How do you grip a surface that puts opposite charges right beside a greasy patch? The polar groups need partners to replace the water they lose, while the hydrocarbon needs a close fit. That is the problem posed by this helical site on a BetI-type transcriptional repressor C-terminal domain-containing protein from Rhodococcus hoagii.

Target: MRHYFPNSEDMLAEALSLARAQQRRRIDSMVVSATPQQHVKQLWREALPLTEESRLEAQVWLAVQVAIKTTRVAEVLDSIDAELDHLCEWTATVLAPASAPAVTGAEIRAFTDGLTMNAVLRPRTFSFDQVAILFDSYLARLQ

The starting binder is a nanobody, numbered sequentially along its chain: QVQLQESGGGLVQPGGSLRLSCAASGTISGILKMGWYRQAPGKERELVASIWFDGDTNYAESVEGRFTISRDNVKNTLYLQMNSLKPEDTAMYYCRDLYGNSWGQGTQVTVSS

Folding the sequences together gives this model.
């Protein structure tokens, strides 16, 4: 049995890795000919739960957050966190003018994690359209 | 914005190898995705290989198994190892910061007997 069905933590690590790979595949298929500011929107629209597919990916990510974590699950999460932190820092750099106080990557991470959590847990209130509207409004305020 | 400069192009016989380098004027550790593009005479510029900040790579079907992209975040340099070169690999090769929309000036690779 253990050889065919590893413990639930190994299955969570595999599911999380698959979700990450699916998301990256969509990003890799995007046309890359826009401005950096347009790329911010393109990348986040693939990272946020704006379709049934991306919401399922977000459900896996959220489920793992509350699980008891083995070393393998923690390693996969660390790599995902590094990726999200890079995306958030890059987003802050693209949006912030050099001469003004910049929003931090941590602030962007807090907002986007919260938006994702609500989209998963409260999908009637945070529909795909509402998630997109809230994110676009947030970006517009960051200047 | 990072400035990019390619080197390592040249004339090589079919079956030969070349290693292209792309030196960045600043740190590349914060660059999400970099890539090599090529443009043959009379053709459009095409993506050859790309690499994410964490080392995850993609290759065009025409070069898979022959070319290897890598990045060295300490030396701020992107590489393309090209093996088993064919005449159809003849092109100007460009380094790119994909989402930052920065290009190098290019380096010529010519595969001819």
């Amino acid at each position: 049995m253990r050889h065919y069905f590893p413990n639930s933590e190994d299955m969570l690590a595999e599911a999380l890795s698959l979700a990450r790979a699916q998301q990256r595949r969509r990003i890799d298929s995007m046309v890359v000919s826009a401005t950096p500011q347009q790329h911010v929107k393109q990348l986040w629209r693939e990272a946020l739960p704006l379709t049934e597919e991306s919401r399922l990916e977000a459900q896996v990510w959220l489920a793992v957050q509350v699980a008891i974590k083995t070393t393998r699950v923690a390693e996969v999460l660390d790599s995902i966190d590094a990726e999200l932190d890079h995306l958030c820092e890059w987003t802050a750099t693209v949006l912030a003018p050099a001469s003004a106080p910049a929003v931090t990557g941590a602030e962007i991470r807090a907002f986007t994690d919260g938006l994702t959590m609500n989209a998963v847990l409260r999908p009637r209130t945070f529909s795909f359209d509402q998630v997109a509207i809230l994110f676009d409004s947030y970006l517009a305020r960051l200047q | 914005q990072v400035q990019l400069q390619e080197s390592g192009g040249g004339l090589v016989q079919p079956g030969g190898s070349l290693r292209l380098s792309c030196a960045a004027s600043g740190t590349i550790s914060g660059i999400l995705k970099m890539g090599w593009y090529r443009q043959a005479p009379g053709k459009e510029r095409e993506l050859v290989a790309s690499i994410w900040f964490d080392g995850d790579t993609n290759y065009a079907e025409s070069v898979e198994g022959r070319f290897t992209i890598s990045r060295d975040n300490v030396k701020n340099t992107l590489y393309l190892q090209m093996n088993s070169l064919k005449p159809e690999d003849t092109a100007m090769y460009y380094c790119r910061d994909l989402y930052g929309n920065s290009w190098g000036q290019g380096t010529q690779v010519t595969v001819s007997s």

Every structure and change in binding here is predicted, and none is measured.

## Mutant 1: position 56

Q: Would you expect p.Asp56Ser to destabilise the binder–target complex?

A: Yes, the predicted loss is large. The binder's Asp56, in CDR2, forms a salt bridge with the target's Arg24. Neutral serine cannot supply that charge, which may be why no reliable pose emerges.

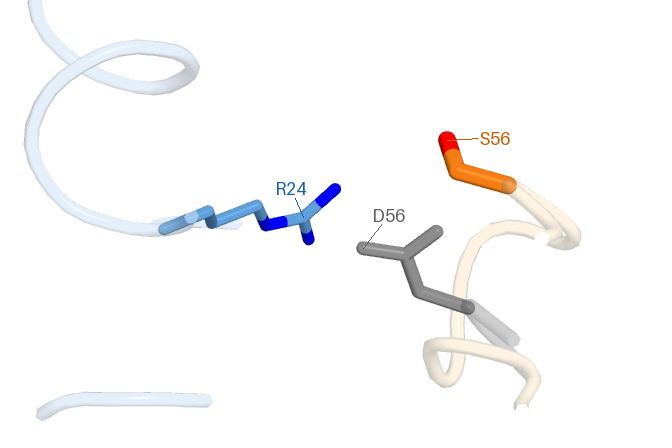
p.Asp56Ser near the target's Arg24, with the old side chain gray, the new one orange and target residues blue. These views use one predicted model apiece and draw its polar contacts as dashes; the text follows the consensus of the predictions, so the two can differ.

## Mutant 2: position 30

Q: What does p.Gly30Met do to the binder's predicted affinity?

A: Nothing meaningful. Gly30 in CDR1 only grazes the target's His86 and Trp90. Methionine reaches the target's Glu89, but a charged residue probably offers a greasy chain little reward. Glycine stays.

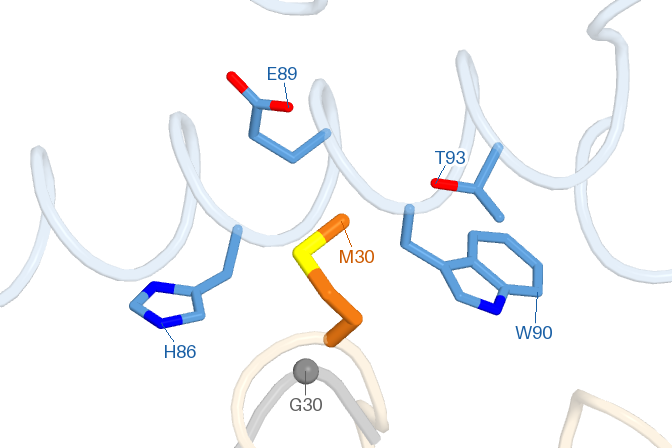
p.Gly30Met with the target's His86, Glu89 and Trp90.

## Mutant 3: position 99

Q: Does p.Tyr99Phe do anything to predicted binding?

A: Yes, it weakens it greatly. Tyr99 in CDR3 rests against the target's Val32, His39, Leu43 and Trp90. Phenylalanine loses Val32, and the backbone hydrogen bond to His39 passes to the binder's Leu98. CDR1's hold on the target's His86 and Trp90 also loosens, suggesting effects well beyond the missing hydroxyl.

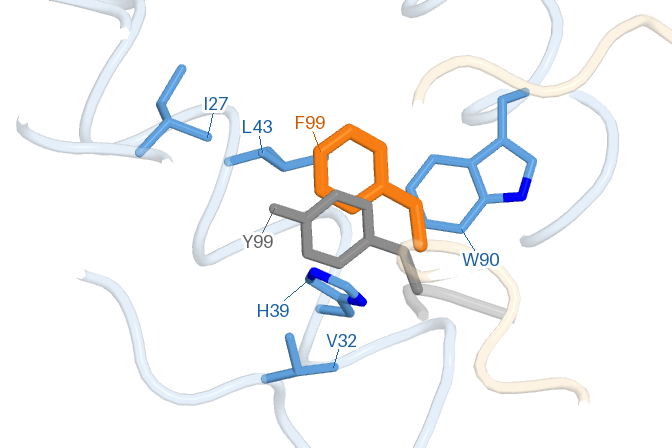
p.Tyr99Phe among the target's Val32, His39, Leu43 and Trp90.

## Mutant 4: positions 54 and 56

Q: Do p.Asp54Asn and p.Asp56Ser push predicted affinity up or down?

A: Far down. These CDR2 aspartates pair with the target's Arg20 and Arg24, and with both neutralised the model finds no convincing pose. Since p.Asp56Ser does that alone, we learn little about position 54.

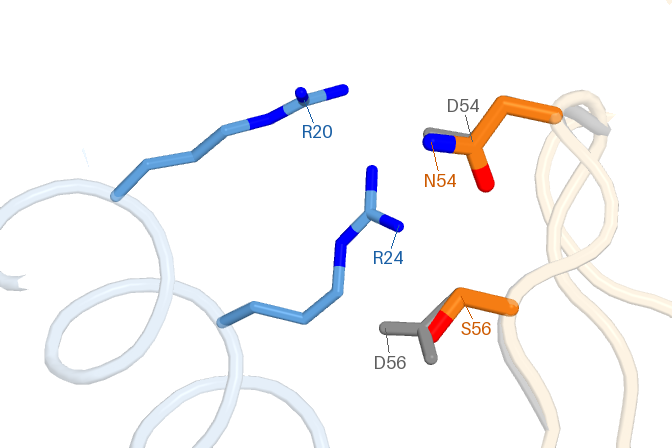
p.Asp54Asn and p.Asp56Ser laid onto the earlier pose, near the target's Arg20 and Arg24.

## Mutant 5: positions 30 and 99

Q: How would you evaluate the effect of p.Gly30Met with p.Tyr99Phe?

A: Predicted affinity decreases sharply. The binder's placement becomes too uncertain to read contacts from. Methionine, neutral alone, evidently fails to offset the change at position 99.

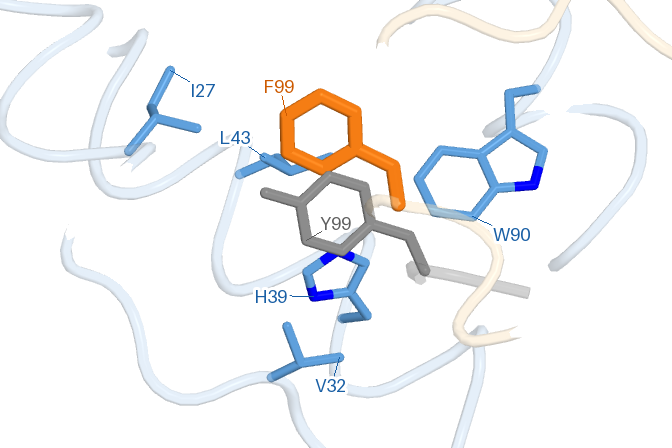
p.Tyr99Phe with the target's Val32, His39, Leu43 and Trp90.

## Mutant 6: position 53

Q: Would you expect p.Phe53Lys to destabilise the complex?

A: Yes, it is likely destabilised. Phe53 in CDR2 lies against the target's Ala82, Glu83 and His86. Lysine could in principle pair with that glutamate, but finds no lasting contact, and the binder shifts. A broad ring seems to suit this helix better than a flexible charge.

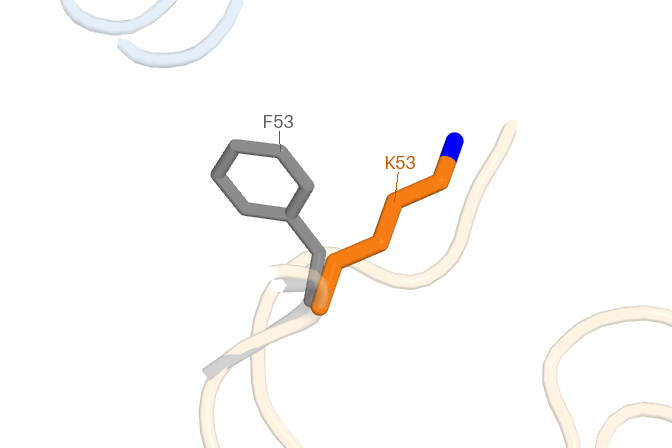
p.Phe53Lys with the old binder laid onto the new pose, and no target residue close enough to draw.

## Mutant 7: positions 54 and 99

Q: What do p.Asp54Asn and p.Tyr99Phe do to predicted affinity?

A: They lower it substantially. The binder's Asn54 trades salt bridges to the target's arginines for hydrogen bonds to Ser79 and Glu83, while its Phe99 touches the target's Ile27 instead of Val32 and His39. p.Tyr99Phe is costly alone, so asparagine cannot be singled out.

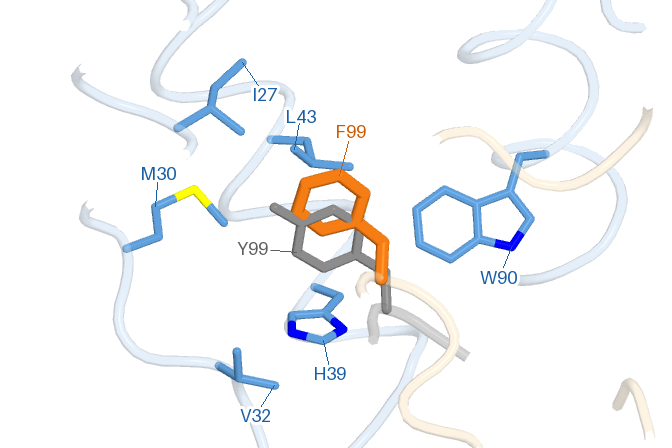
p.Tyr99Phe near the target's Ile27, Leu43 and Trp90.

## Mutant 8: positions 98 and 99

Q: Do p.Leu98Ile and p.Tyr99Phe do anything to predicted binding?

A: Yes, they strengthen it, and both enter the best design so far. In CDR3, Ile98 touches the target's Val32 as leucine did, and Phe99 keeps all of tyrosine's contacts. Only Ile98 separates this from mutant 3. Perhaps its branching near the backbone steadies the loop, though the unchanged contacts cannot explain the gain.

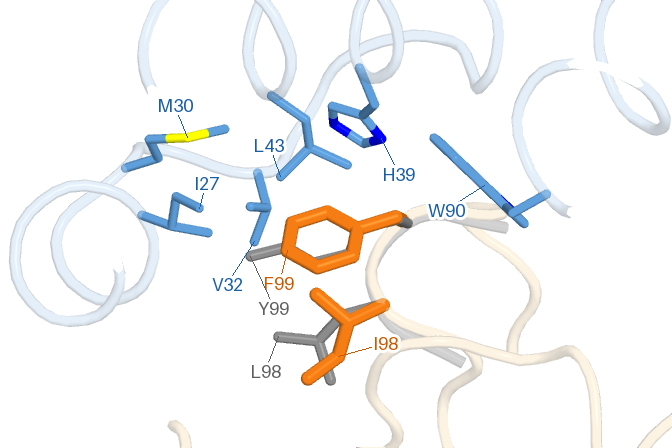
p.Leu98Ile and p.Tyr99Phe with the target's Val32, His39, Leu43 and Trp90.

## Mutant 9: position 56

Q: On this new background, does p.Asp56Ser push predicted affinity up or down?

A: Down, by a lot. The binder's Ser56 hydrogen-bonds to the target's Arg24, apparently a poor substitute for the salt bridge in this pose. The binder's Arg96 also lets go of the target's Val32.

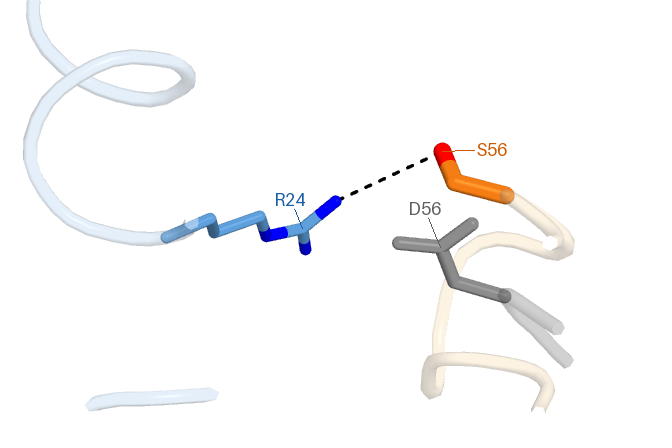
p.Asp56Ser beside the target's Arg24.

## Mutant 10: position 101

Q: What is your assessment of p.Asn101Trp?

A: Predicted affinity decreases steeply. Asn101 in CDR3 hydrogen-bonds to the backbone of the target's Ala34. Tryptophan gives that up to spread over the target's Ser33 to Pro36 and His39, while the binder's Leu32 leaves the target's Leu87 and Trp90. The bulk may lever the binder out of its seat.

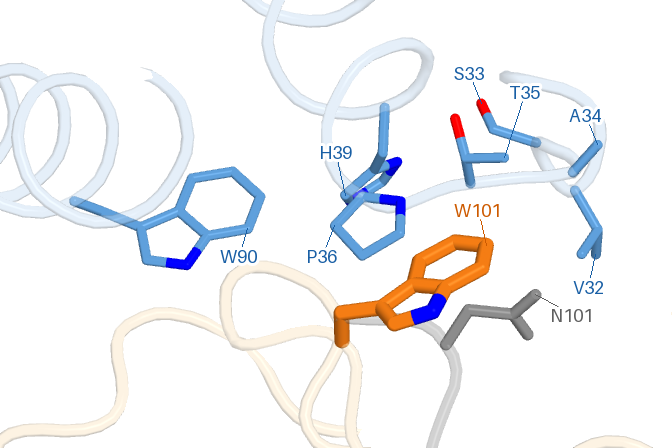
p.Asn101Trp against the target's Ser33, Ala34, Thr35, Pro36 and His39.

## Mutant 11: positions 56 and 101

Q: Would you expect p.Asp56Ser with p.Asn101Gly to destabilise the complex?

A: Yes, severely, in the prediction. The binder's Ser56 hardly reaches the target's Arg24, and its Gly101 loses the bond to the target's Ala34. Serine alone is already damaging here, leaving glycine's share unclear.

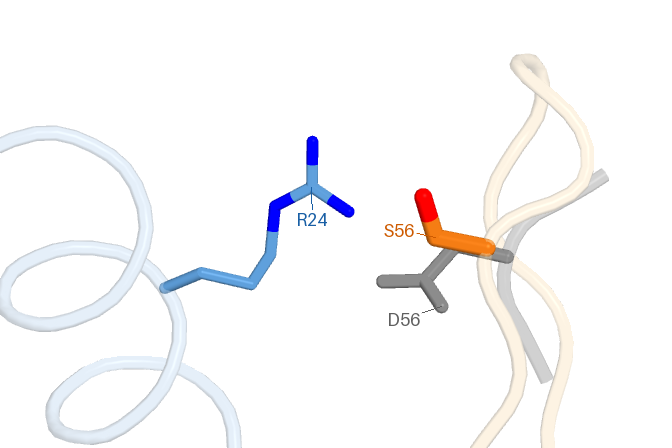
p.Asp56Ser and the target's Arg24.

## Mutant 12: positions 33 and 54

Q: What do p.Lys33Asn and p.Asp54Asn do to predicted affinity?

A: They raise it, and both join the best design so far. Lys33 in CDR1 gives up its salt bridge to the target's Asp28, and its replacement merely brushes His86. The binder's Asp54 paired with the target's arginines but also sat near negative Glu83, whereas Asn54 hydrogen-bonds to Glu83 and Ser79.

The pose shifts, bringing the binder's framework Tyr37 onto the target's Asp28 and Val31. Relieved repulsion and the new seating may both help, but neither mutation is tested alone.

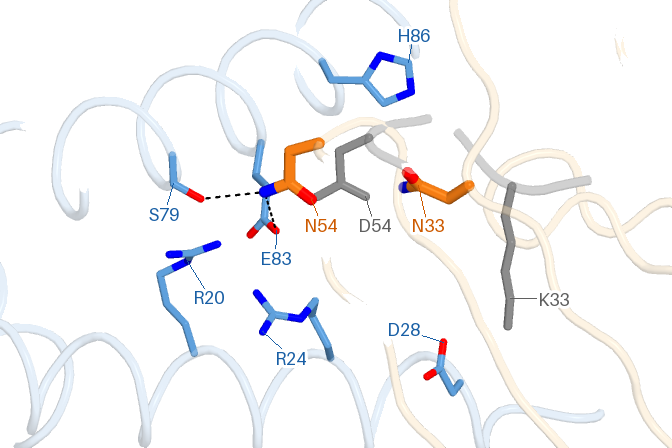
p.Lys33Asn and p.Asp54Asn with the target's Arg20, Arg24, Asp28, Ser79, Glu83 and His86.

## Mutant 13: position 56

Q: Does p.Asp56Ser do anything to predicted binding now?

A: Yes, it strengthens it, and is carried into the best design so far. In the shifted pose, the binder's Asp56 still pairs with the target's Arg24 but also lies close to Glu83. Serine stays against Arg24 without that repulsion. The charge that seemed essential earlier now appears to cost more than it earns.

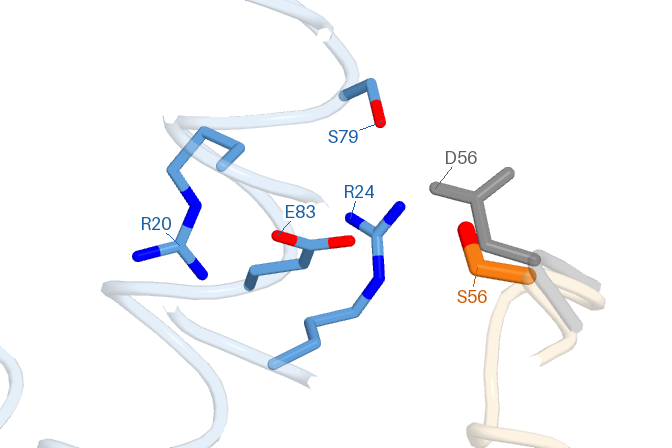
p.Asp56Ser with the target's Arg20, Arg24, Ser79 and Glu83.

## Mutant 14: position 52

Q: Does p.Trp52Ile push predicted affinity up or down?

A: Sharply down. Trp52 in CDR2 covers the target's Arg24 and Ile27 and hydrogen-bonds to Asp28. Isoleucine touches Arg24 and Glu83 but loses the other two, and the binder's Phe53 slips off the target's Glu83 and His86. Tryptophan's combination of a wide face and an NH donor probably matters.

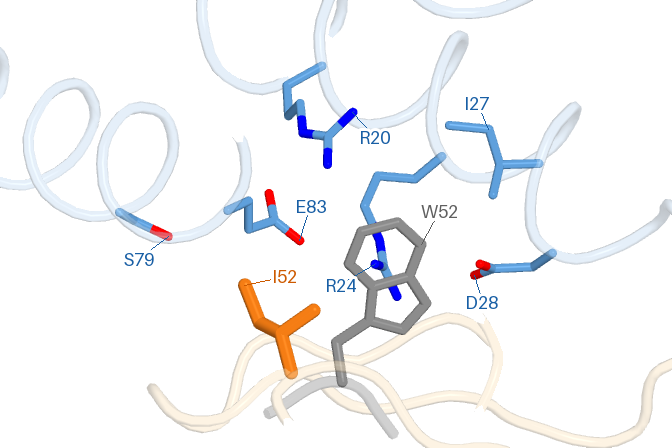
p.Trp52Ile near the target's Arg24, Ile27, Asp28 and Glu83.

## Mutant 15: positions 56 and 99

Q: How would you evaluate p.Ser56Gly with p.Phe99Leu?

A: There is no discernible effect on predicted affinity. The binder's Gly56 scarcely meets the target's Arg24, while its Leu99 loses the target's His86 but still fits against Leu43, Leu87 and Trp90. That patch seems to accept a nonaromatic hydrophobe, at least in this pairing. Neither mutation is kept.

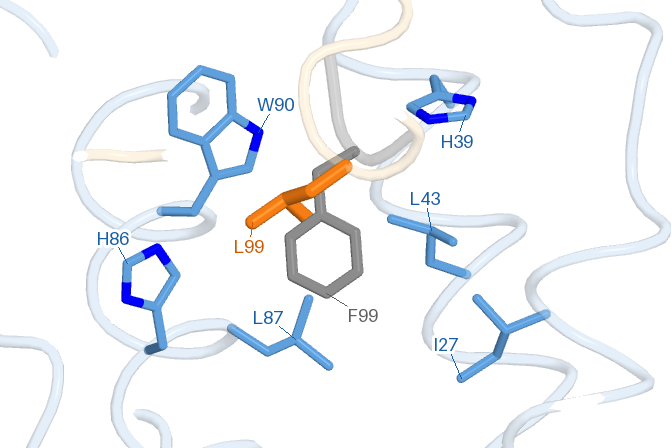
p.Phe99Leu among the target's His39, Leu43, Leu87 and Trp90.

## Mutant 16: position 57

Q: Would you expect p.Thr57Ala to destabilise the complex?

A: No, stability likely stays the same. Thr57 in CDR2 has no persistent target contact, and alanine only skims the target's Arg24, so little seems to be at stake. Threonine remains.

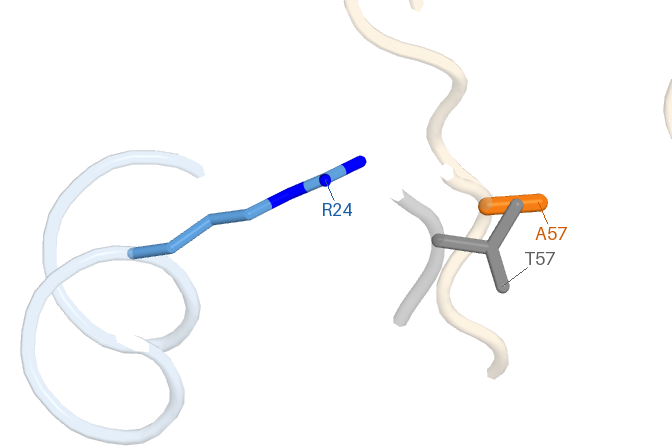
p.Thr57Ala near the target's Arg24.

## Mutant 17: positions 52 and 54

Q: What do p.Trp52Leu and p.Asn54Ala do to predicted affinity?

A: They lower it drastically, leaving no dependable pose. Neither new side chain can make CDR2's hydrogen bonds to the target's Asp28 and Glu83. This fits mutant 14, though the two effects cannot be separated.

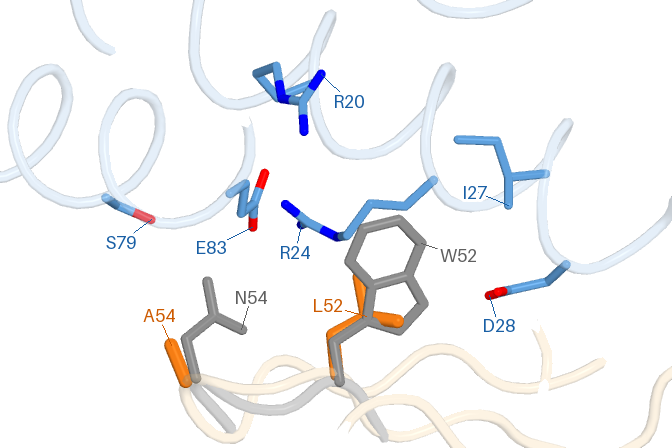
p.Trp52Leu and p.Asn54Ala laid onto the earlier pose, with the target's Arg24, Ile27, Asp28 and Glu83.

## Mutant 18: positions 53 and 96

Q: Do p.Phe53Asn and p.Arg96Ile do anything to predicted binding?

A: Yes, they weaken it greatly, and the model cannot place the binder with confidence. The binder loses both its ring against the target's Ala82, Glu83 and His86 and the CDR3 arginine that bonds to the target's Met30 backbone. Either loss could be responsible.

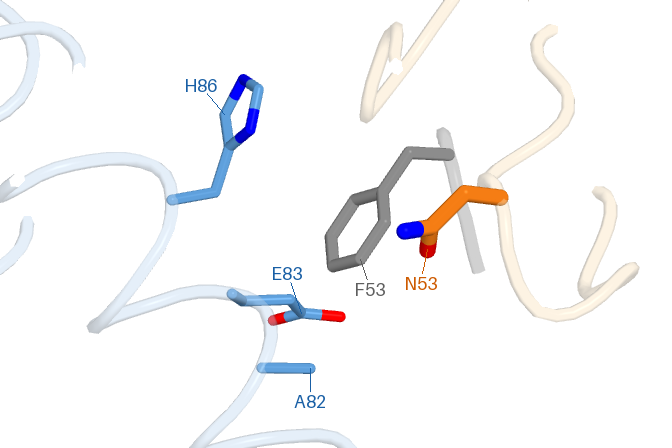
p.Phe53Asn with the target's Ala82, Glu83 and His86.

## What this target wants

The best design overall is mutant 13, carrying p.Lys33Asn, p.Asp54Asn, p.Asp56Ser, p.Leu98Ile and p.Tyr99Phe. It has a confidently modelled interface and is predicted to bind far better than the start.

Final sequence: QVQLQESGGGLVQPGGSLRLSCAASGTISGILNMGWYRQAPGKERELVASIWFNGSTNYAESVEGRFTISRDNVKNTLYLQMNSLKPEDTAMYYCRDIFGNSWGQGTQVTVSS

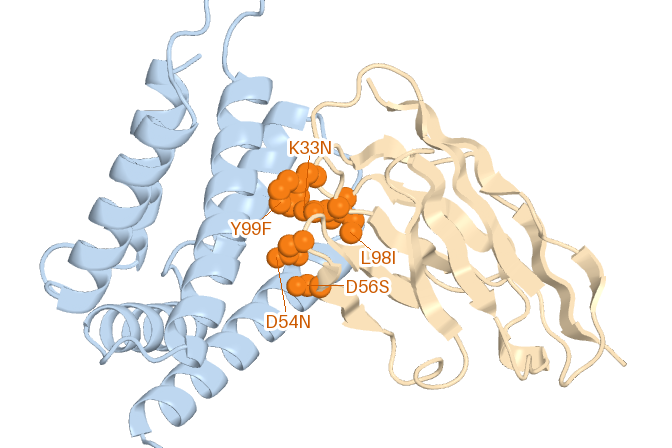
The final complex, with the target pale blue, the binder pale orange and side chains that differ from the start as orange spheres.

The predictions favor two aromatic anchors in CDR2: Trp52 against the target's Arg24, Ile27 and Asp28, and Phe53 against its Ala82, Glu83 and His86. In CDR3, they favor a hydrophobe at 99 for the target's Leu43, Leu87 and Trp90, with phenylalanine paying off alongside Ile98.

Around these, the favored pose uses neutral polar groups. The binder's Tyr37, Ser50 and Asn58 hydrogen-bond to the target's Asp28, and the binder's Asn54 to Glu83. Ser56 is preferred to aspartate only once Asn33 and Asn54 are present and the pose has shifted. The binder's Arg96 and Asn101 hold the backbone of the target's loop, while the changes tried at binder positions 30 and 57 matter little on their own.

The predictions argue against replacing either CDR2 ring, adding bulk at 101, or keeping a negative charge close to the target's Glu83, even when it makes a salt bridge.